The target is a capsular biosynthesis protein from Phycisphaerae.

Target sequence: MARQKSIMVDLDGVLCSEEAFHDRPLAQPLPGAQDAVRRLRAAGYIVVIYTARSWGEYRVTRQWLDDHGFEYDGLHMGKPVADYWIDDRAIAFTSWTEALPKIPGLQA

Starting nanobody, numbered sequentially along the chain: EVQLVESGGGLVQTGDSLRLSCAASGSTLTNYSAAWFRQAPGKQRELVARVLSSGSASYADFAKVRFTISRDTAKQTVYLQMSSLRPEDTAVYYCAVYVRHREYWGQGTQVTVSS

In silico complex, binder last:
């Protein structure tokens, strides 16, 4: 049986515009973000949104995602803020147009 | 690391216009929001204008008609166009940028409006 694939997807600057704390309700989906999440799930990935937003923002963050039509499998708050990440399973994000071809099963 | 440097301030007369610039260096900025604040002597720092990462701008009541915030992403520069300046606009103007969950501030540029 093939192993269930999973992918951790950042929120601010990846799925939505990154706004200051008090402006987060005004954040807008980034181009292609909802479609990208849908395609990840259709390709068999369990999609977990992993955000640096605190657990105190869980409900408003979930509501924002739902209001903007994101179809994801999990939401995990509290990702540490760091200047750099060194990781052998990371994709450096600039846009969904550039990111999707780097993901197995999502080549356009 | 992001560093912000404001420029364009100076001494002007009532009714004049000024354009403040805030140049960002140190890192390429994408998906950021920016704001201008001001602080007059003896007063608390107050928001003048902000532009969301998404591109929408909003203004304090005193700035709505007379000031415009904008960005040039290619130059990594944030602007505040000020028109119809008044003596009460005299203050140090600060640029702030929020990006990657961090807030960065410039050291400020002085604007002085004489009658």
């Amino acid at each position: 049986m093939a192993r269930q694939k999973s992918i951790m997807v950042d929120l601010d600057g990846v799925l939505c515009s990154e706004e200051a704390f008090h402006d987060r309700p005004l954040a807008q989906p980034l181009p292609g973000a909802q479609d990208a999440v849908r395609r990840l799930r259709a390709a068999g990935y369990i999609v977990v949104i992993y955000t640096a937003r605190s657990w105190g923002e869980y409900r408003v963050t979930r509501q924002w995602l739902d209001d903007h039509g994101f179809e994801y499998d999990g939401l995990h708050m509290g990702k540490p803020v760091a200047d750099y990440w060194i990781d052998d399973r990371a994709i450096a994000f600039t846009s969904w147009t550039e990111a999707l071809p780097k993901i197995p099963g999502l080549q356009a | 690391e992001v560093q912000l440097v404001e420029s364009g301030g100076g001494l002007v007369q009532t009714g004049d216009s000024l354009r403040l610039s805030c140049a960002a260096s140190g890192s390429t900025l994408t998906n950021y929001s920016a704001a201008w604040f001001r602080q007059a002597p003896g007063k608390q720092r107050e928001l003048v204008a902000r532009v969301l990462s998404s591109g929408s701008a909003s203004y304090a009541d005193f700035a709505k008609v007379r000031f415009t915030i904008s960005r040039d992403t290619a130059k990594q520069t944030v602007y505040l166009q000020m028109s119809s300046l008044r003596p009460e606009d005299t203050a140090v103007y600060y640029c702030a940028v929020y990006v990657r969950h961090r807030e960065y501030w410039g050291q400020g540029t002085q604007v002085t409006v004489s009658s």

All structures and binding outcomes here are computational predictions, and none has been measured.

Q: Is changing the binder's Tyr98 to Trp bad news for binding?

A: Yes, predicted binding suffers. In CDR3, Tyr98 lies against target Glu18, Glu19 and Ala20 and hydrogen-bonds to target Arg24. The mutant cannot be placed confidently, perhaps because tryptophan is bulkier and lacks the hydroxyl. The starting design remains the template, the best design so far.

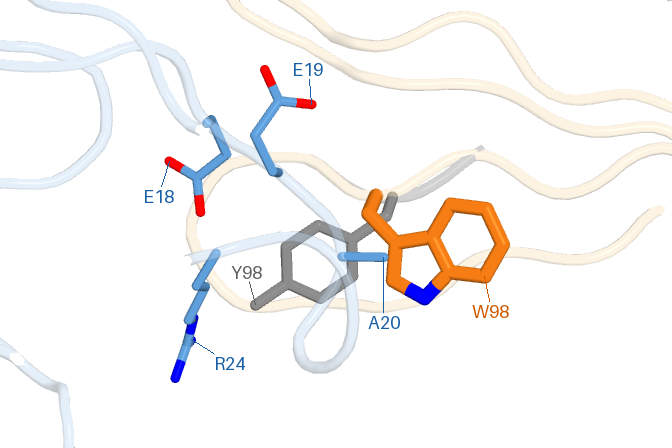
Tyr98 to Trp, with the old side chain gray, the new one orange, and target Glu18, Glu19, Ala20 and Arg24 blue. Dashes in these pictures mark polar contacts in a single prediction; the text counts only contacts that most of the models share.

Q: Would Arg100 to Asn help or hurt the interaction?

A: Help, by prediction, and this mutant becomes the template. The CDR3 residue keeps its backbone hydrogen bond to target Glu18, while the shorter, neutral side chain adds one to the backbone of target Ala82, which may explain the gain.

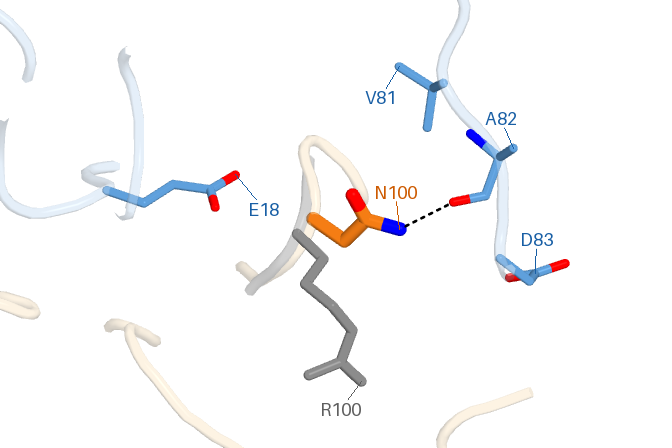
Arg100 to Asn beside target Glu18, Val81, Ala82 and Asp83.

Q: Up, down, or flat: binding after Ser33 to Trp?

A: Up, as modelled. Ser33 in CDR1 only grazes the target, whereas tryptophan rests against target Glu19, Ala20 and Asp23 and hydrogen-bonds to that aspartate. Filling this space apparently outweighs losing two hydrogen bonds, from binder Asn100 to target Ala82 and from binder His101 to target Arg24. Trp33 joins the template.

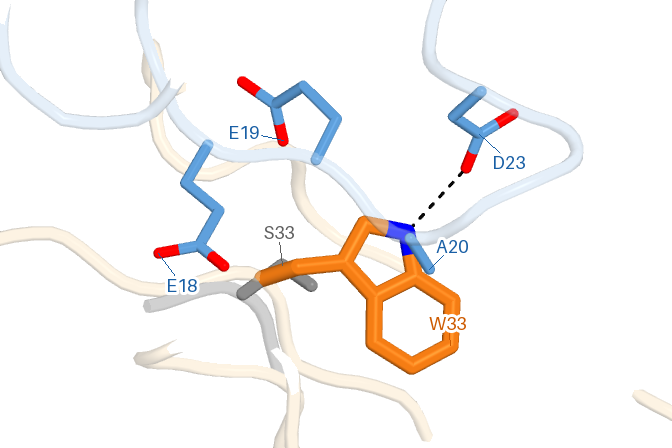
Ser33 to Trp beside target Glu18, Glu19, Ala20 and Asp23.

Q: Is Ser54 to Asp bad news for binding?

A: Yes, predicted binding suffers badly, so Ser54 stays. This CDR2 serine makes a backbone hydrogen bond to target Glu19 and touches target Gln28. The mutant has no reliable pose, plausibly in part because it brings negative charge to an acidic surface.

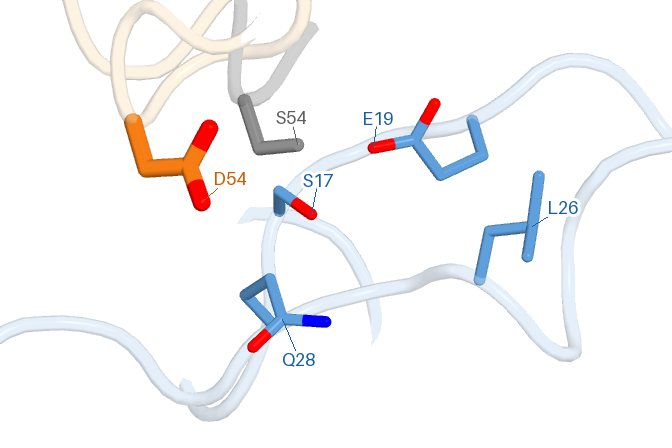
Ser54 to Asp beside target Ser17, Glu19, Leu26 and Gln28.

Q: Would Trp33 to Lys with Ser54 to Phe help or hurt?

A: Hurt, and severely in the prediction, so neither is kept. The pair removes the ring lying on target Glu19, Ala20 and Asp23 and puts bulk where serine met target Glu19 and Gln28. No dependable pose emerges, and either substitution could be responsible.

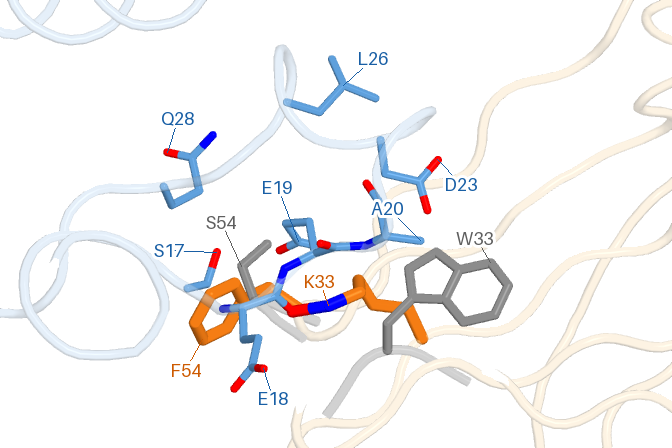
Trp33 to Lys and Ser54 to Phe beside target Glu19, Ala20, Asp23 and Gln28.

Q: Up, down, or flat: binding after Val99 to Tyr?

A: Flat, with computed binding about the same. Both side chains at this CDR3 position scarcely reach target Glu18, so the ring probably has little to do. Binder Asn100 regains its hydrogen bond to target Ala82 without evident benefit. The template keeps Val99.

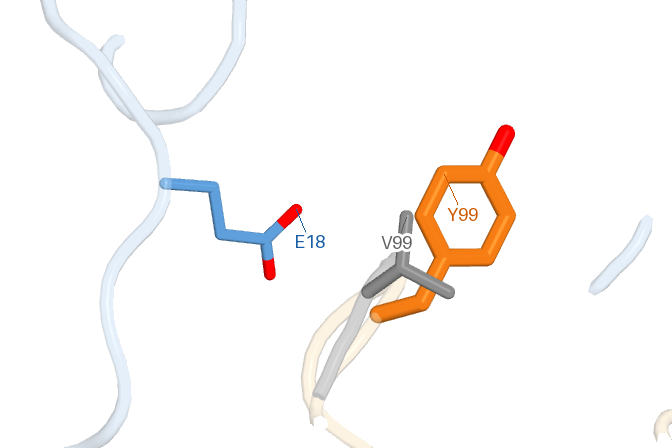
Val99 to Tyr beside target Glu18.

Q: Is Leu52 to Asp with Ser54 to Thr bad news for binding?

A: Yes, expected binding falls steeply, and the template stands. Leu52 in CDR2 nestles against target Glu19, Asp23 and Leu26. Aspartate there may repel the two acids, and branched threonine may crowd binder position 54, but the pose is uncertain and the effects cannot be separated.

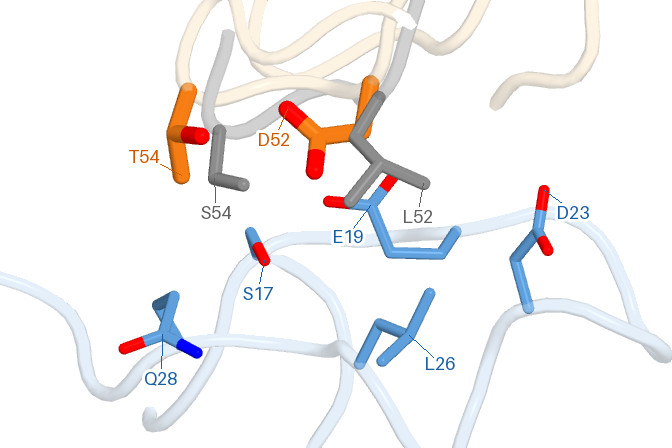
Leu52 to Asp and Ser54 to Thr, overlaid on the template's pose, beside target Glu19, Asp23, Leu26 and Gln28.

Q: Would Leu52 to Lys with Asn100 to Tyr help or hurt?

A: Hurt, by a large predicted margin, and both are dropped. Lysine might seem suited to target Glu19 and Asp23, yet the mutant finds no convincing placement. Losing leucine's nonpolar fit could be the cause, as could tyrosine disturbing the CDR3 backbone bond to target Glu18.

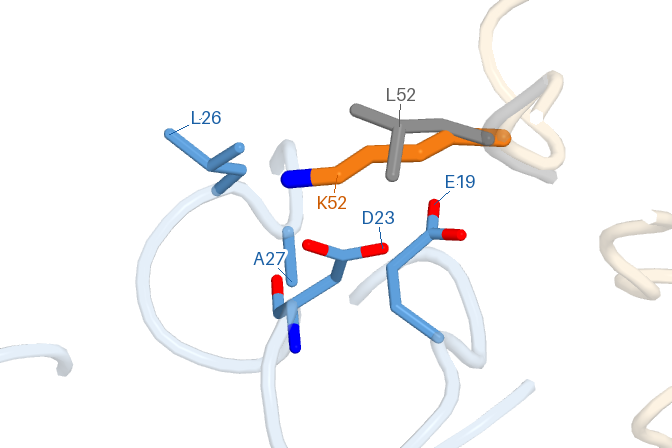
Leu52 to Lys, overlaid on the template's pose, beside target Glu19, Asp23 and Leu26.

Q: Up, down, or flat: binding after Tyr98 to Arg?

A: Far down in the prediction, with no trustworthy pose, so Tyr98 stays. Arginine gives up the ring covering target Glu18 through Ala20 and may repel target Arg24. Since tryptophan also lost ground, the site seems to prefer tyrosine's particular size and hydroxyl.

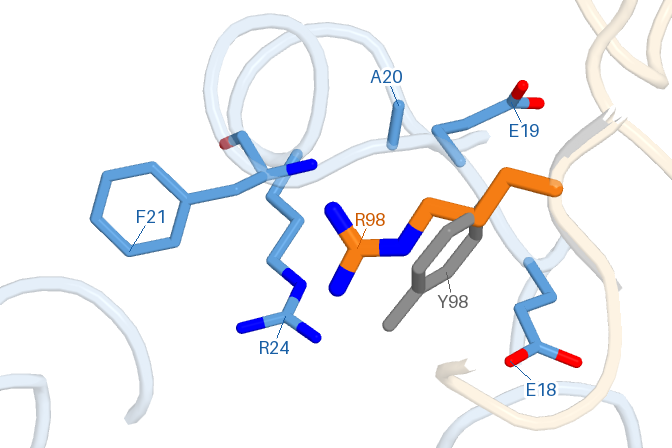
Tyr98 to Arg, overlaid on the template's pose, beside target Glu18, Glu19, Ala20 and Arg24.

Q: Is Ser54 to Asn bad news for binding?

A: Yes, modelled binding drops sharply, and the template is unchanged. Asparagine loses the backbone hydrogen bond to target Glu19 and only brushes target Gln28. A new hydrogen bond from binder Ser53 to that glutamate does not compensate. Because neutral asparagine and charged aspartate both do poorly, size is a likely problem.

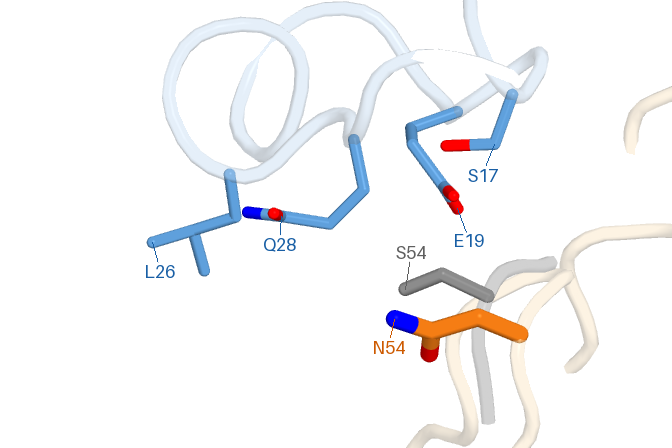
Ser54 to Asn beside target Ser17, Glu19, Leu26 and Gln28.

Q: Would Val99 to Lys with His101 to Tyr help or hurt?

A: Help, according to the prediction, and both enter the template. In CDR3, Tyr101 retains histidine's contacts with target Asp12, Ala52 and Val81 and its backbone bond to target Glu18, and adds a hydrogen bond to target Asp12. Lys99, like valine, hardly meets target Glu18. The new bond is a tempting explanation, but lysine's charge may also suit this acidic surface, and neither substitution is tested alone.

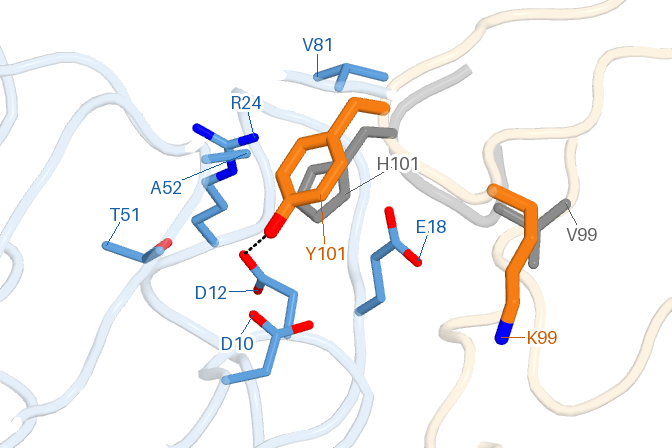
Val99 to Lys and His101 to Tyr beside target Asp12, Glu18, Ala52 and Val81.

Q: Up, down, or flat: binding after Ser54 to Asn with Lys99 to His?

A: Down, as computed, so neither is carried forward. Asn54 again loses the backbone bond to target Glu19, while His99 stays at the fringe of target Glu18 and binder Asn100 recovers its bond to target Ala82. Asn54 is the likelier cause, having hurt on its own, though histidine may contribute.

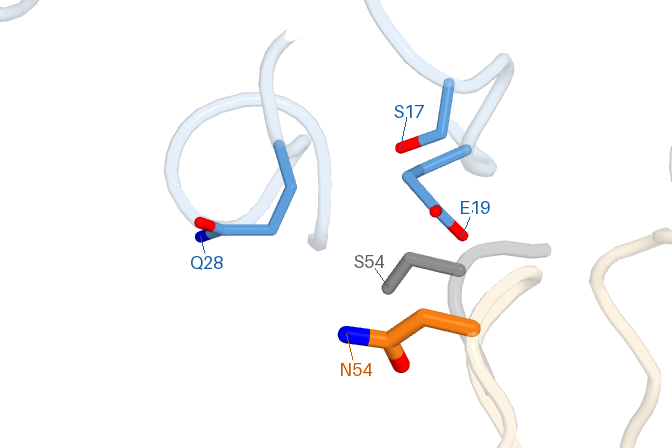
Ser54 to Asn beside target Ser17, Glu19 and Gln28.

Q: Is Leu52 to Ile bad news for binding?

A: Yes, predicted binding weakens, and Leu52 stays. Isoleucine still meets target Asp23 and Leu26 but no longer rests on target Glu19, and binder Ser54 loses its hold on target Glu19 and Gln28. Branching nearer the backbone may shift the loop. Binder Glu1 also comes close to the like-charged target Asp83.

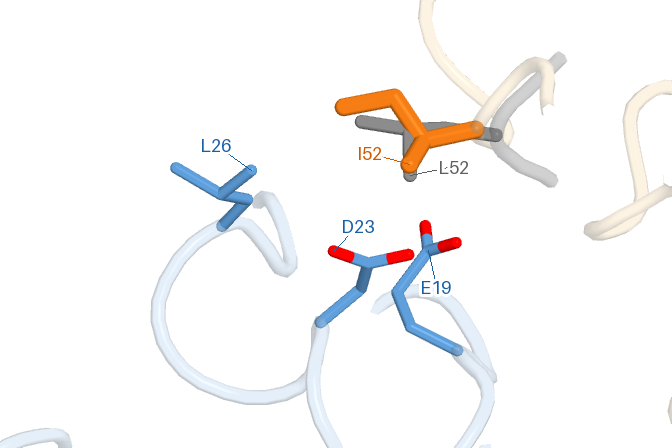
Leu52 to Ile beside target Glu19, Asp23 and Leu26.

Q: Would Tyr101 to Arg help or hurt the interaction?

A: Hurt, with a large predicted loss, so Tyr101 stays. Arginine gains a salt bridge to target Asp10, but gives up the packing and hydrogen bond with target Asp12 and approaches positively charged target Lys79. The site appears to favor a ring, as histidine and tyrosine provide, over an added charge pair.

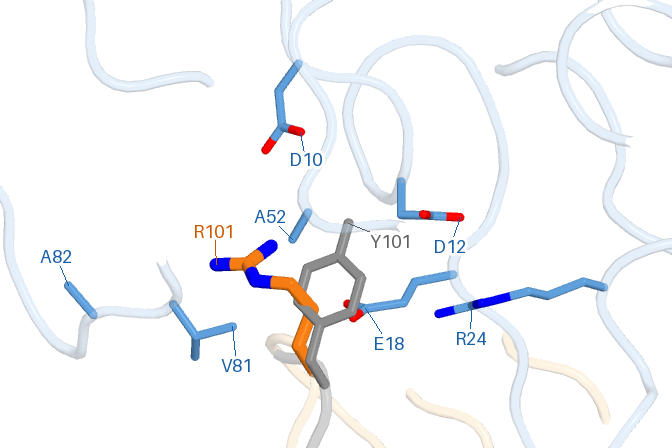
Tyr101 to Arg beside target Asp10, Asp12, Glu18, Ala52 and Val81.

Q: Up, down, or flat: binding after Ser53 to Asn?

A: Essentially flat in the model, and the template keeps Ser53. Asparagine preserves this CDR2 position's backbone bond to target Glu19, and adds contact with target Ser17 and a hydrogen bond to the backbone of target Glu18. The contacts do not explain why no gain follows.

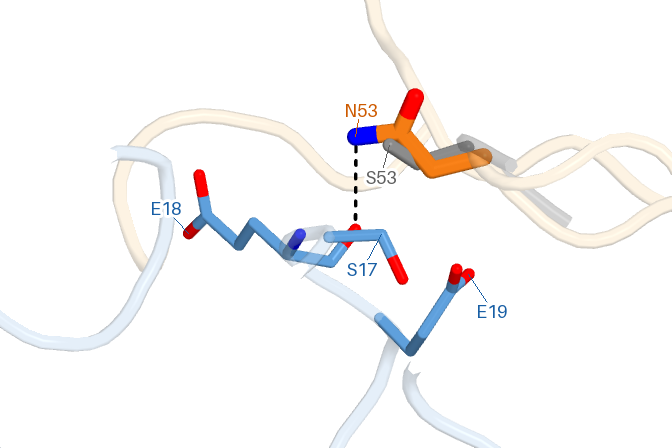
Ser53 to Asn beside target Ser17, Glu18 and Glu19.

Q: Is Arg50 to Thr with Ser54 to Asn bad news for binding?

A: Yes, expected binding is far worse, the pose is unreliable, and neither is adopted. Threonine cannot make the salt bridge that Arg50 in CDR2 forms with target Asp23. However, Asn54 is very damaging alone, so the cost of losing Arg50 remains unknown.

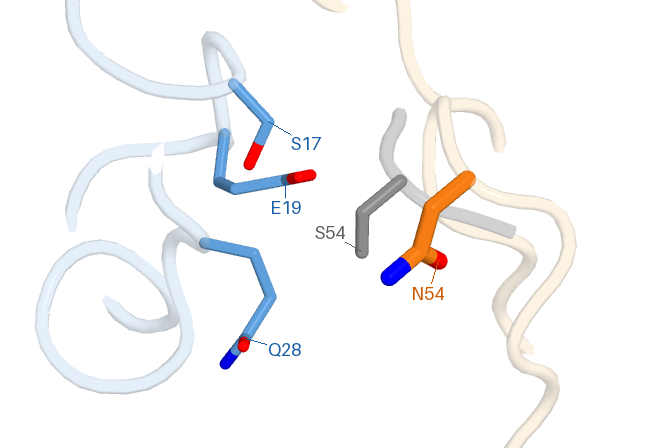
Ser54 to Asn, overlaid on the template's pose, beside target Ser17, Glu19 and Gln28.

The best design overall carries Ser33 to Trp, Val99 to Lys, Arg100 to Asn and His101 to Tyr. It is predicted to bind far better than the starting nanobody, with a confidently modelled interface.

Final sequence: EVQLVESGGGLVQTGDSLRLSCAASGSTLTNYWAAWFRQAPGKQRELVARVLSSGSASYADFAKVRFTISRDTAKQTVYLQMSSLRPEDTAVYYCAVYKNYREYWGQGTQVTVSS

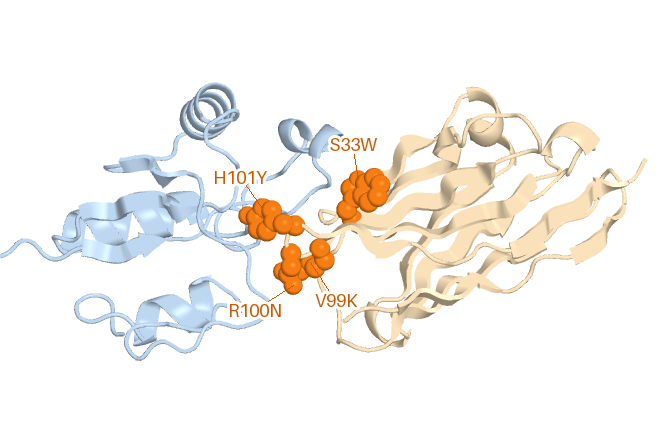
The final complex, with the target pale blue, the binder pale orange and the substituted side chains as orange spheres.

The predictions favor a binder that grips the target's acidic stretch from Glu18 to Asp23 with well-fitted side chains and backbone hydrogen bonds. They favor rings at three binder positions: Trp33 bonding to target Asp23, Tyr98 to target Arg24, and Tyr101 to target Asp12. In CDR2 they prefer leucine at 52 and a small serine at 54. Binder positions 53 and 54 make backbone bonds to target Glu19, and 100 and 101 to target Glu18, with asparagine preferred over arginine at 100. Binder Arg50 and Arg102 form salt bridges with target Asp23 and Asp83, though neither is tested alone.

Binder positions 53 and 99 appear to tolerate some change. The predictions argue against enlarging Ser54, replacing Leu52 even with its isomer, putting tryptophan at 98, or trading Tyr98 or Tyr101 for arginine simply because the target surface is acidic.